# Refining a minibinder against an ESAT-6 protein

The surface this binder covers is a long, mostly helical face of ESAT-6, a type VII secretion system (Wss) protein from Micromonosporaceae. Leucines, valines and isoleucines fill its middle, with arginines and phenylalanines toward one end and acidic residues at the other. The binder, a 93-residue miniprotein, lays two helices along it.

Target sequence: MSELVVPSDLRNRFARFGQAEQVLARLGDTIEQIHELNLAGAGNTGDEIAQTYRSKVDGPTDNLKVLVKQVRGVLLMTDENGQQVSNIFDQGEVDAGGAGRRW

Starting binder: MEKELLKLFDELEKKENEFFKEESKAIKELEKLKKKLSKKKKDDKVKKIDFILKQLKKRIKIKKNERKELKEYEPFLVDELDDIIKKKKKKKS

Co-folded model of the target and the binder:
Amino acid sequence: MSELVVPSDLRNRFARFGQAEQVLARLGDTIEQIHELNLAGAGNTGDEIAQTYRSKVDGPTDNLKVLVKQVRGVLLMTDENGQQVSNIFDQGEVDAGGAGRRW
Amino acid sequence: MEKELLKLFDELEKKENEFFKEESKAIKELEKLKKKLSKKKKDDKVKKIDFILKQLKKRIKIKKNERKELKEYEPFLVDELDDIIKKKKKKKS
Repeated sequence: MSELVVPSDLRNRFARFGQAEQVLARLGDTIEQIHELNLAGAGNTGDEIAQTYRSKVDGPTDNLKVLVKQVRGVLLMTDENGQQVSNIFDQGEVDAGGAGRRW
Repeated sequence: MEKELLKLFDELEKKENEFFKEESKAIKELEKLKKKLSKKKKDDKVKKIDFILKQLKKRIKIKKNERKELKEYEPFLVDELDDIIKKKKKKKS
């Protein structure tokens, strides 16, 4: 005997993708904040301290920020798609005549 | 979509490791520069380097916490997608 999964449980499971997105949002914000503070603390672009820091960190920082944004986007889209899939299951249960159809 | 998400998490971990590897190199070079400037009694520049080093150490701690949190979510995210896909294929009416 096959049974349909309750849509509300599905919504909660997909919400975990949104929660993971928030973790990465905090990481992205922290990376950017520390980078800007260190650039300000190191001085202008011509300073030896700033050149030492930037020569090692600028490229990797940019690469990580781009990828963090990409992963956040997929996680958020997965959460949103999970909500849409849950809505389809709600409509399917109504149409299929589960327990207590309502017209 | 679940395969793409797993690939993105794997790539994120690789890029994080590369980032912190390069950050470790920056720490080494800043420590060398600090010693050079300290011998020249450039105390204002030594203070600037110490500020940067302190911030980089904070970022290492934050990275460790972030990785721990993501590792707790990652298996659940994969398993949830697999469960949903399997149920959809078998139970769609």

Every structure and binding outcome here is computed, and none is measured. Each trial makes replacements in the baseline, the best design so far, and is judged against it.

## Trial 1: E69->Q and L77->V

Computationally, the binder carrying E69->Q and L77->V compares unfavorably with the baseline. On the binder's second helix, E69 forms a salt bridge with target R26, while L77 rests against target R16 and F17. Glutamine gives up the charge and valine has a shorter reach. Either could matter, but the variant cannot be placed reliably on the target, so its contacts are unknown.

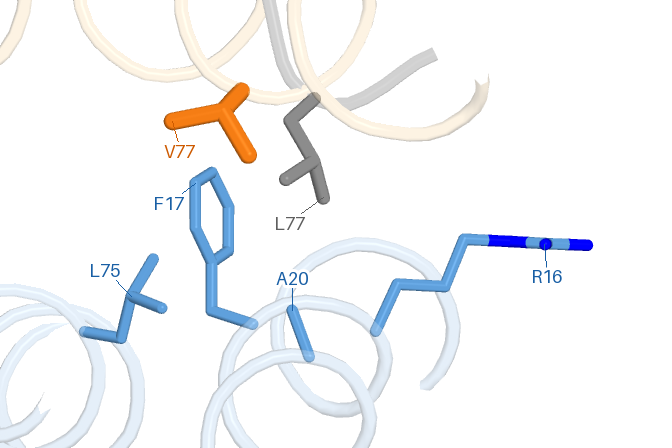
L77->V near target R16, F17, A20 and L75, with the old side chain gray, the new one orange and target residues blue. Dashes in these pictures mark polar contacts in a single prediction; the text counts only contacts that most of the models share.

## Trial 2: D83->H

Were the binder to take on D83->H, the predicted result would be little change in binding. D83, late in the second helix, only grazes target R13, and histidine finds no lasting partner. In this pose the position appears to contribute little.

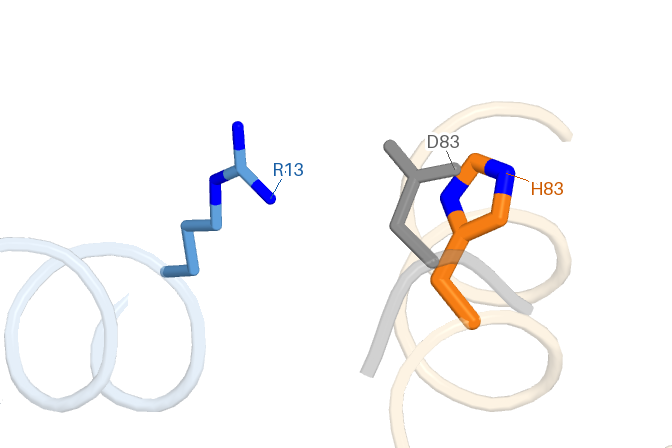
D83->H beside target R13.

## Trial 3: E29->S

The E29->S variant is predicted to bind the target worse. E29, on the first helix, lightly brushes target T52 and K56, which hardly explains the loss, and the variant yields no dependable pose. Serine may weaken the helix or remove a loose attraction to the lysine.

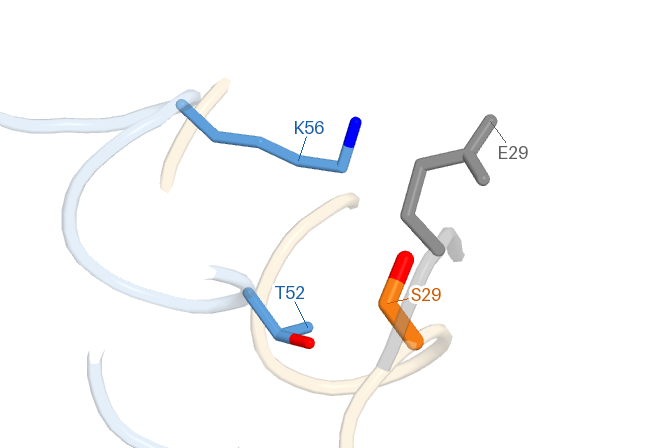
E29->S near target T52 and K56.

## Trial 4: K48->H and K91->W

In the variant with K48->H and K91->W, the modelled hold on the target is weaker than in the baseline. K48 lies against target I49 from the second helix, while K91, in the binder's tail, just reaches target L4. Both replacements trade a flexible, charged chain for a ring. With the new pose uncertain, neither can be singled out.

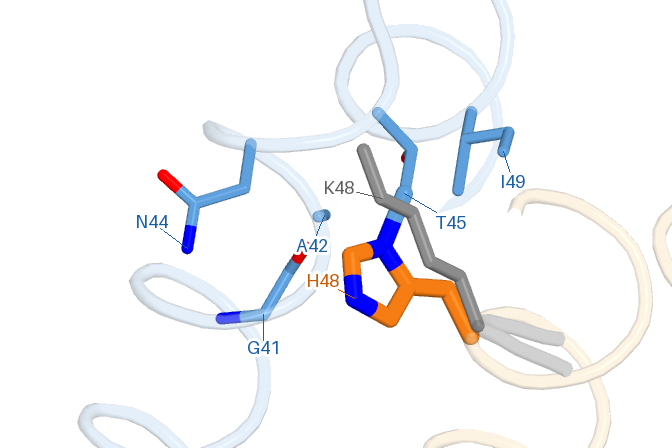
K48->H among target G41, A42, N44, T45 and I49.

## Trial 5: E11->K and K87->V

With E11->K and K87->V, the predicted grip on the target neither tightens nor loosens. Binder position 11 touches target L67 with either charge, suggesting that the side chain's carbon stem makes the contact. V87 removes a positive charge near target R13 and meets target V5. Elsewhere, binder K48 gains a salt bridge to target D47 while binder K36 loses one to target E48, so gains and losses may cancel.

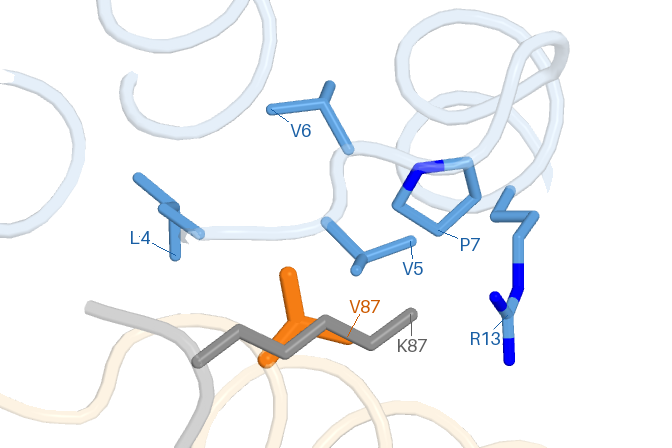
K87->V near target L4, V5, V6, P7 and R13.

## Trial 6: L8->V and L77->M

Together, L8->V and L77->M are expected to leave the binder less able to bind. L8, on the first helix, contacts target V74, and L77 contacts target R16 and F17. Both replacements stay hydrophobic, so shape or helix stability may be the issue, though no trustworthy pose emerges. Position 77 has now changed in two losing trials, but never alone.

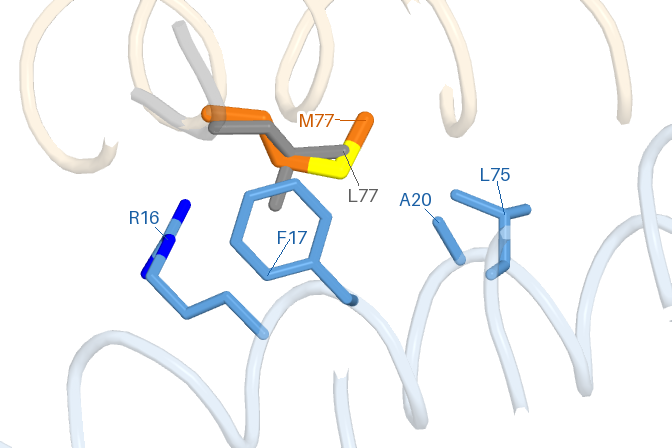
L77->M near target R16, F17, A20 and L75.

## Trial 7: L12->I and E80->Y

The binder carrying L12->I and E80->Y is computed to bind less well than the baseline. L12 sits against target L24 and L67, and E80 forms salt bridges with target R13 and R16. Isoleucine branches closer to the backbone, and tyrosine has no charge to offer the arginines. The variant's placement is too uncertain to show which matters.

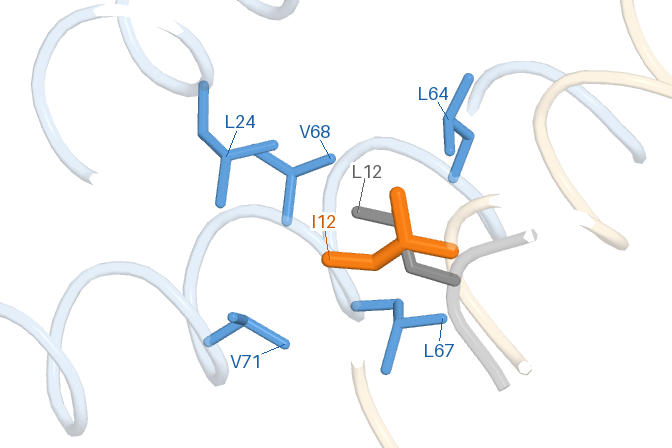
L12->I among target L24, L64, L67, V68 and V71.

## Trial 8: E22->A

Were the binder to take on E22->A, the predicted result would be a large improvement in binding. E22, midway along the first helix, lies against target P60, whereas alanine reaches both P60 and V57. A small nonpolar side chain probably suits this patch better than a charge that is costly to bury.

The pose shifts too. Binder F19 and E23 meet target I34, and binder K15 meets target L64, while binder L5 and F9 leave target L75. The design with A22 becomes the baseline.

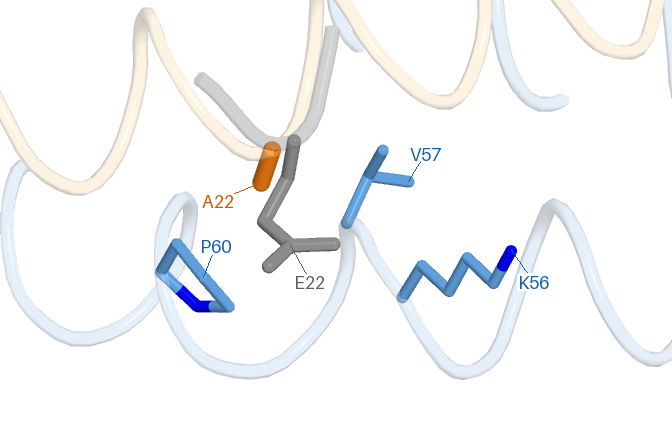
E22->A near target K56, V57 and P60, with the old binder laid onto the new pose.

## Trial 9: E80->D

The E80->D variant is predicted to bind about as well as the baseline. Here E80 pairs with target R13 and touches F17. The shorter aspartate still touches R13 but pairs with R16, suggesting that the neighboring arginines can accommodate either acid. The baseline keeps E80.

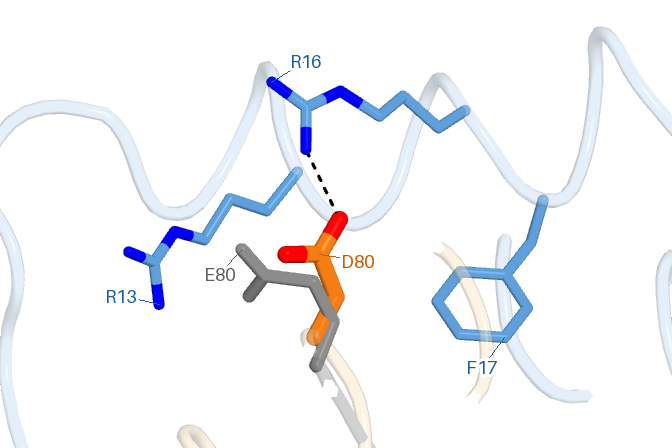
E80->D beside target R13, R16 and F17.

## Trial 10: E23->L and R59->Y

In the variant with E23->L and R59->Y, the computed association with the target is far weaker. Binder E23 gives up contact with target I34 and a hydrogen bond to N38, and leucine meets V57 instead. On the second helix, R59 loses its hydrogen bond to target Q33, and tyrosine settles against T30, I31 and I34.

The pose shifts, separating binder A22 from target V57. The new hydrophobic contacts seem not to make up for what is lost, though the replacements cannot be judged separately.

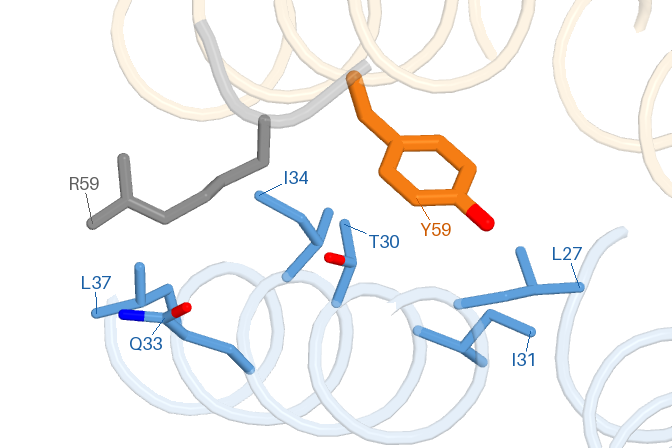
R59->Y among target L27, T30, I31, Q33, I34 and L37.

## Trial 11: R59->D and Y73->T

With R59->D and Y73->T, the modelled grip on the target tightens. D59 keeps contact with target I34 but drops the hydrogen bond to Q33. Y73 has a hydrogen bond to target Q19 and lies over A20 and V23, whereas threonine only skims R16 and A20.

Both side chains shrink, which may let the helices reseat. In the shifted pose, binder F9 regains target L75 and binder L12 reaches target V71, while binder E23 leaves target I34 and N38. Neither replacement is tested alone, and both join A22 in the new baseline.

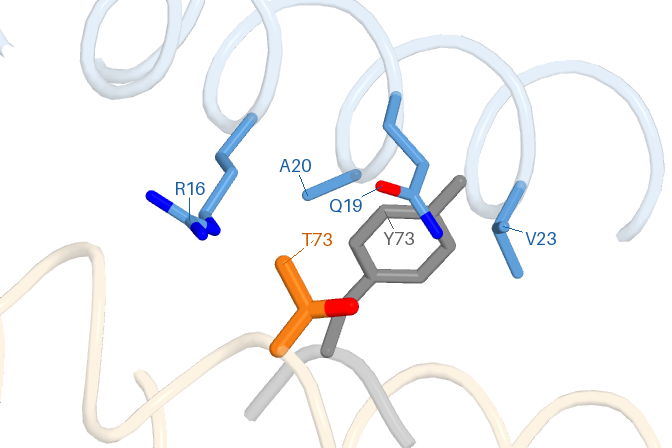
Y73->T near target R16, Q19, A20 and V23.

## Trial 12: E80->Y

The E80->Y replacement is expected to leave the binder less able to bind. Glutamate touches target R13 and F17, but tyrosine keeps only F17. Binder L70 also loses target V23 and L24, despite new contacts along the first helix. Taken with trials 7 and 9, this suggests that an acid suits the arginine-rich end better than an aromatic ring.

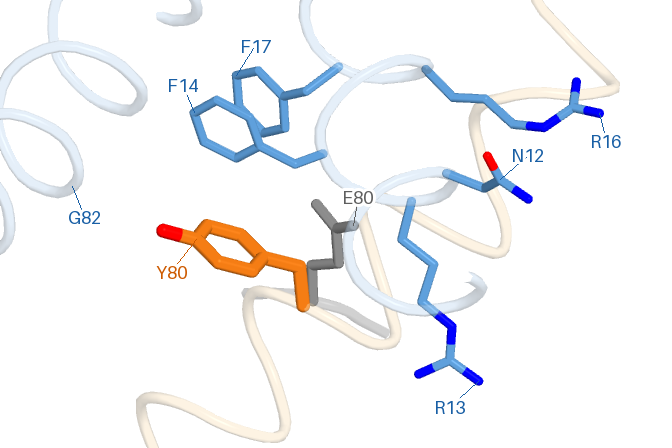
E80->Y among target N12, R13, F14, R16, F17 and G82.

## Trial 13: T73->W

Computationally, the binder carrying T73->W binds comparably to the baseline. Tryptophan covers target A20 and V23, where threonine makes only faint contact, but binder F9 loses target L75 and binder L12 loses target V71. The local gain may be offset by these losses. Smallness at position 73 is apparently not essential, although T73 stays.

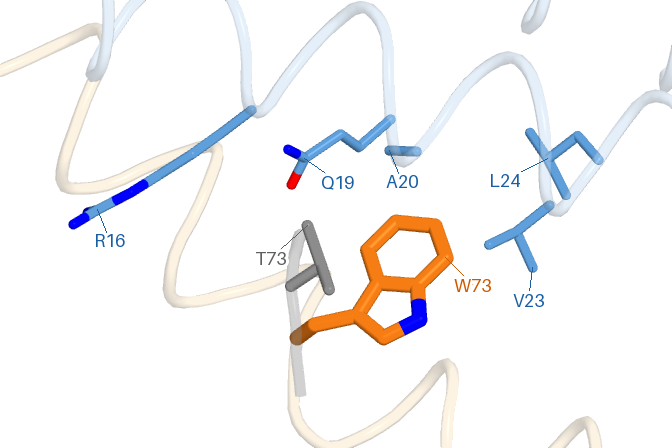
T73->W near target R16, Q19, A20, V23 and L24.

## Trial 14: E23->Q

Were the binder to take on E23->Q, the predicted result would be a large loss of binding. E23 now scarcely reaches target V57, while glutamine lies against target Y53 and hydrogen-bonds to it. Locally that looks helpful, but binder F9 loses target L75, and binder L12 loses both L24 and V71. The cost may lie in this distant hydrophobic packing, though the contacts do not reveal why removing the charge disturbs it.

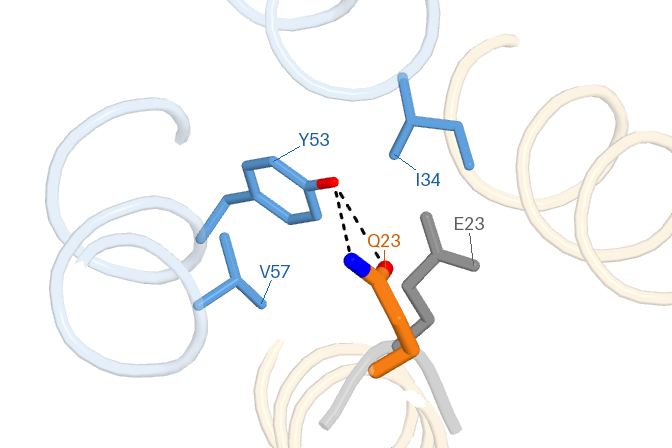
E23->Q near target I34, Y53 and V57.

## Trial 15: E23->Q and E80->D

The variant with E23->Q and E80->D is predicted to bind far worse. D80 keeps target R13 and F17 and adds a salt bridge to R16. Q23 again hydrogen-bonds to target Y53, and binder F9 and L12 lose the same partners. Q23 alone produces a similar drop, and the added salt bridge does not rescue it.

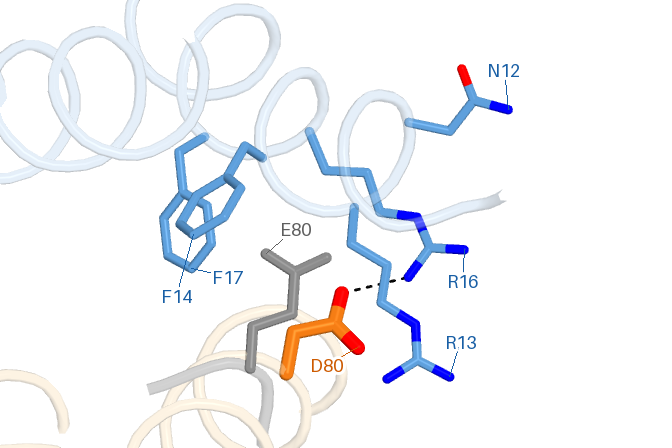
E80->D among target N12, R13, F14, R16 and F17.

## Trial 16: E23->Q and D83->V

With E23->Q and D83->V, modelled binding is much weaker than in the baseline. In the current pose D83 forms a salt bridge with target R13, which valine cannot keep. Q23 repeats its hydrogen bond to target Y53, with the same losses at binder F9 and L12. Any cost of valine is hidden by that of Q23.

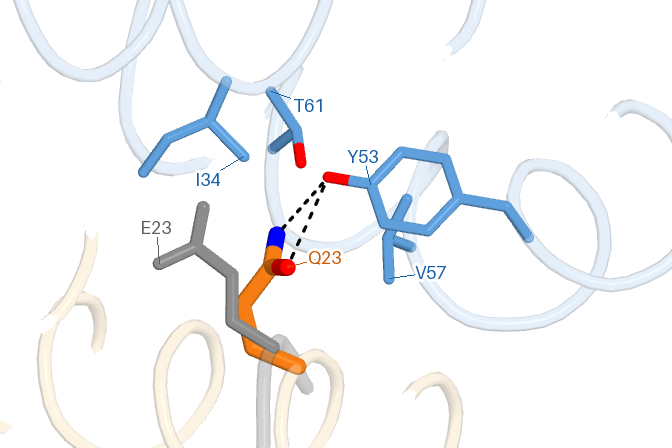
E23->Q near target I34, Y53, V57 and T61.

## Trial 17: K63->M and E80->D

With K63->M and E80->D, the predicted grip loosens sharply. K63, on the second helix, lays its stem against target L27 and I31 and hydrogen-bonds to T30. Methionine keeps the nonpolar contacts but not the hydrogen bond. D80 pairs with target R16 and leaves F17, while binder F9 and L12 again lose target L75, L24 and V71. Since E80->D is neutral on an earlier baseline, K63->M is the likelier cause, though it is never isolated.

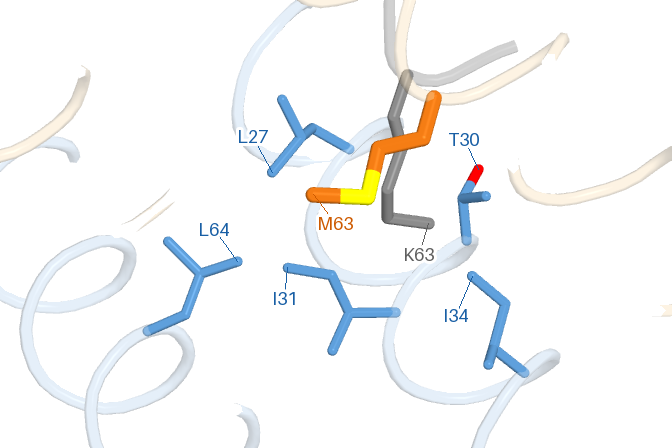
K63->M among target L27, T30, I31, I34 and L64.

## The final design

The best design comes from trial 11 and carries E22->A, R59->D and Y73->T. Its interface is modelled with confidence, and it is predicted to bind far better than the start.

Final binder: MEKELLKLFDELEKKENEFFKAESKAIKELEKLKKKLSKKKKDDKVKKIDFILKQLKKDIKIKKNERKELKETEPFLVDELDDIIKKKKKKKS

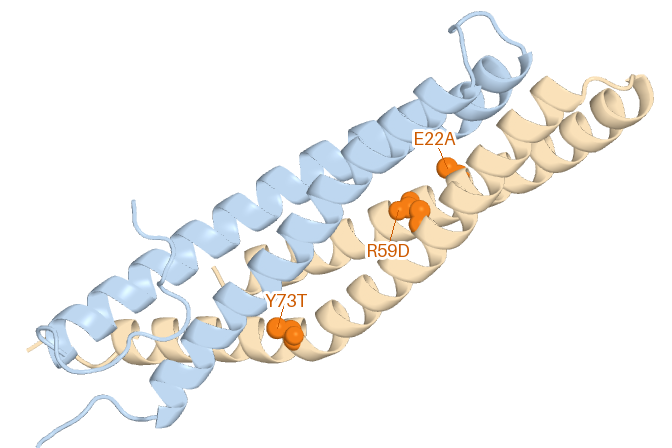
The final complex, with the target pale blue, the binder pale orange and side chains that differ from the start as orange spheres.

## What this target wants

The predictions favor continuous nonpolar packing. Binder L8, F9, L12 and F19 cover the target patch of L24, L64, L67, V71, V74 and L75. Binder L33, I49, I52 and L56 cover the region around target I49 and Y53, while L70 meets V23 and L24, and L77 meets F17. The clearest single gain is a small alanine at binder position 22, facing target V57 and P60.

Charged partners line this core: binder K36 for target E48, E66 and E69 for R26, and D83 for R13. The predictions favor an acid at binder position 80 and glutamate at 23 and 29. They also support, less firmly, lysine at 63 and the pairing of D59 with T73, although position 73 tolerates tryptophan.

The replacements to avoid in these models are glutamine at 23, serine at 29 and tyrosine at 80, with leucine at 23 and methionine at 63 also suspect. A new hydrogen bond or salt bridge is best judged across the whole interface, because several of the largest predicted losses gain one while binder L12 slips from target L24 and V71.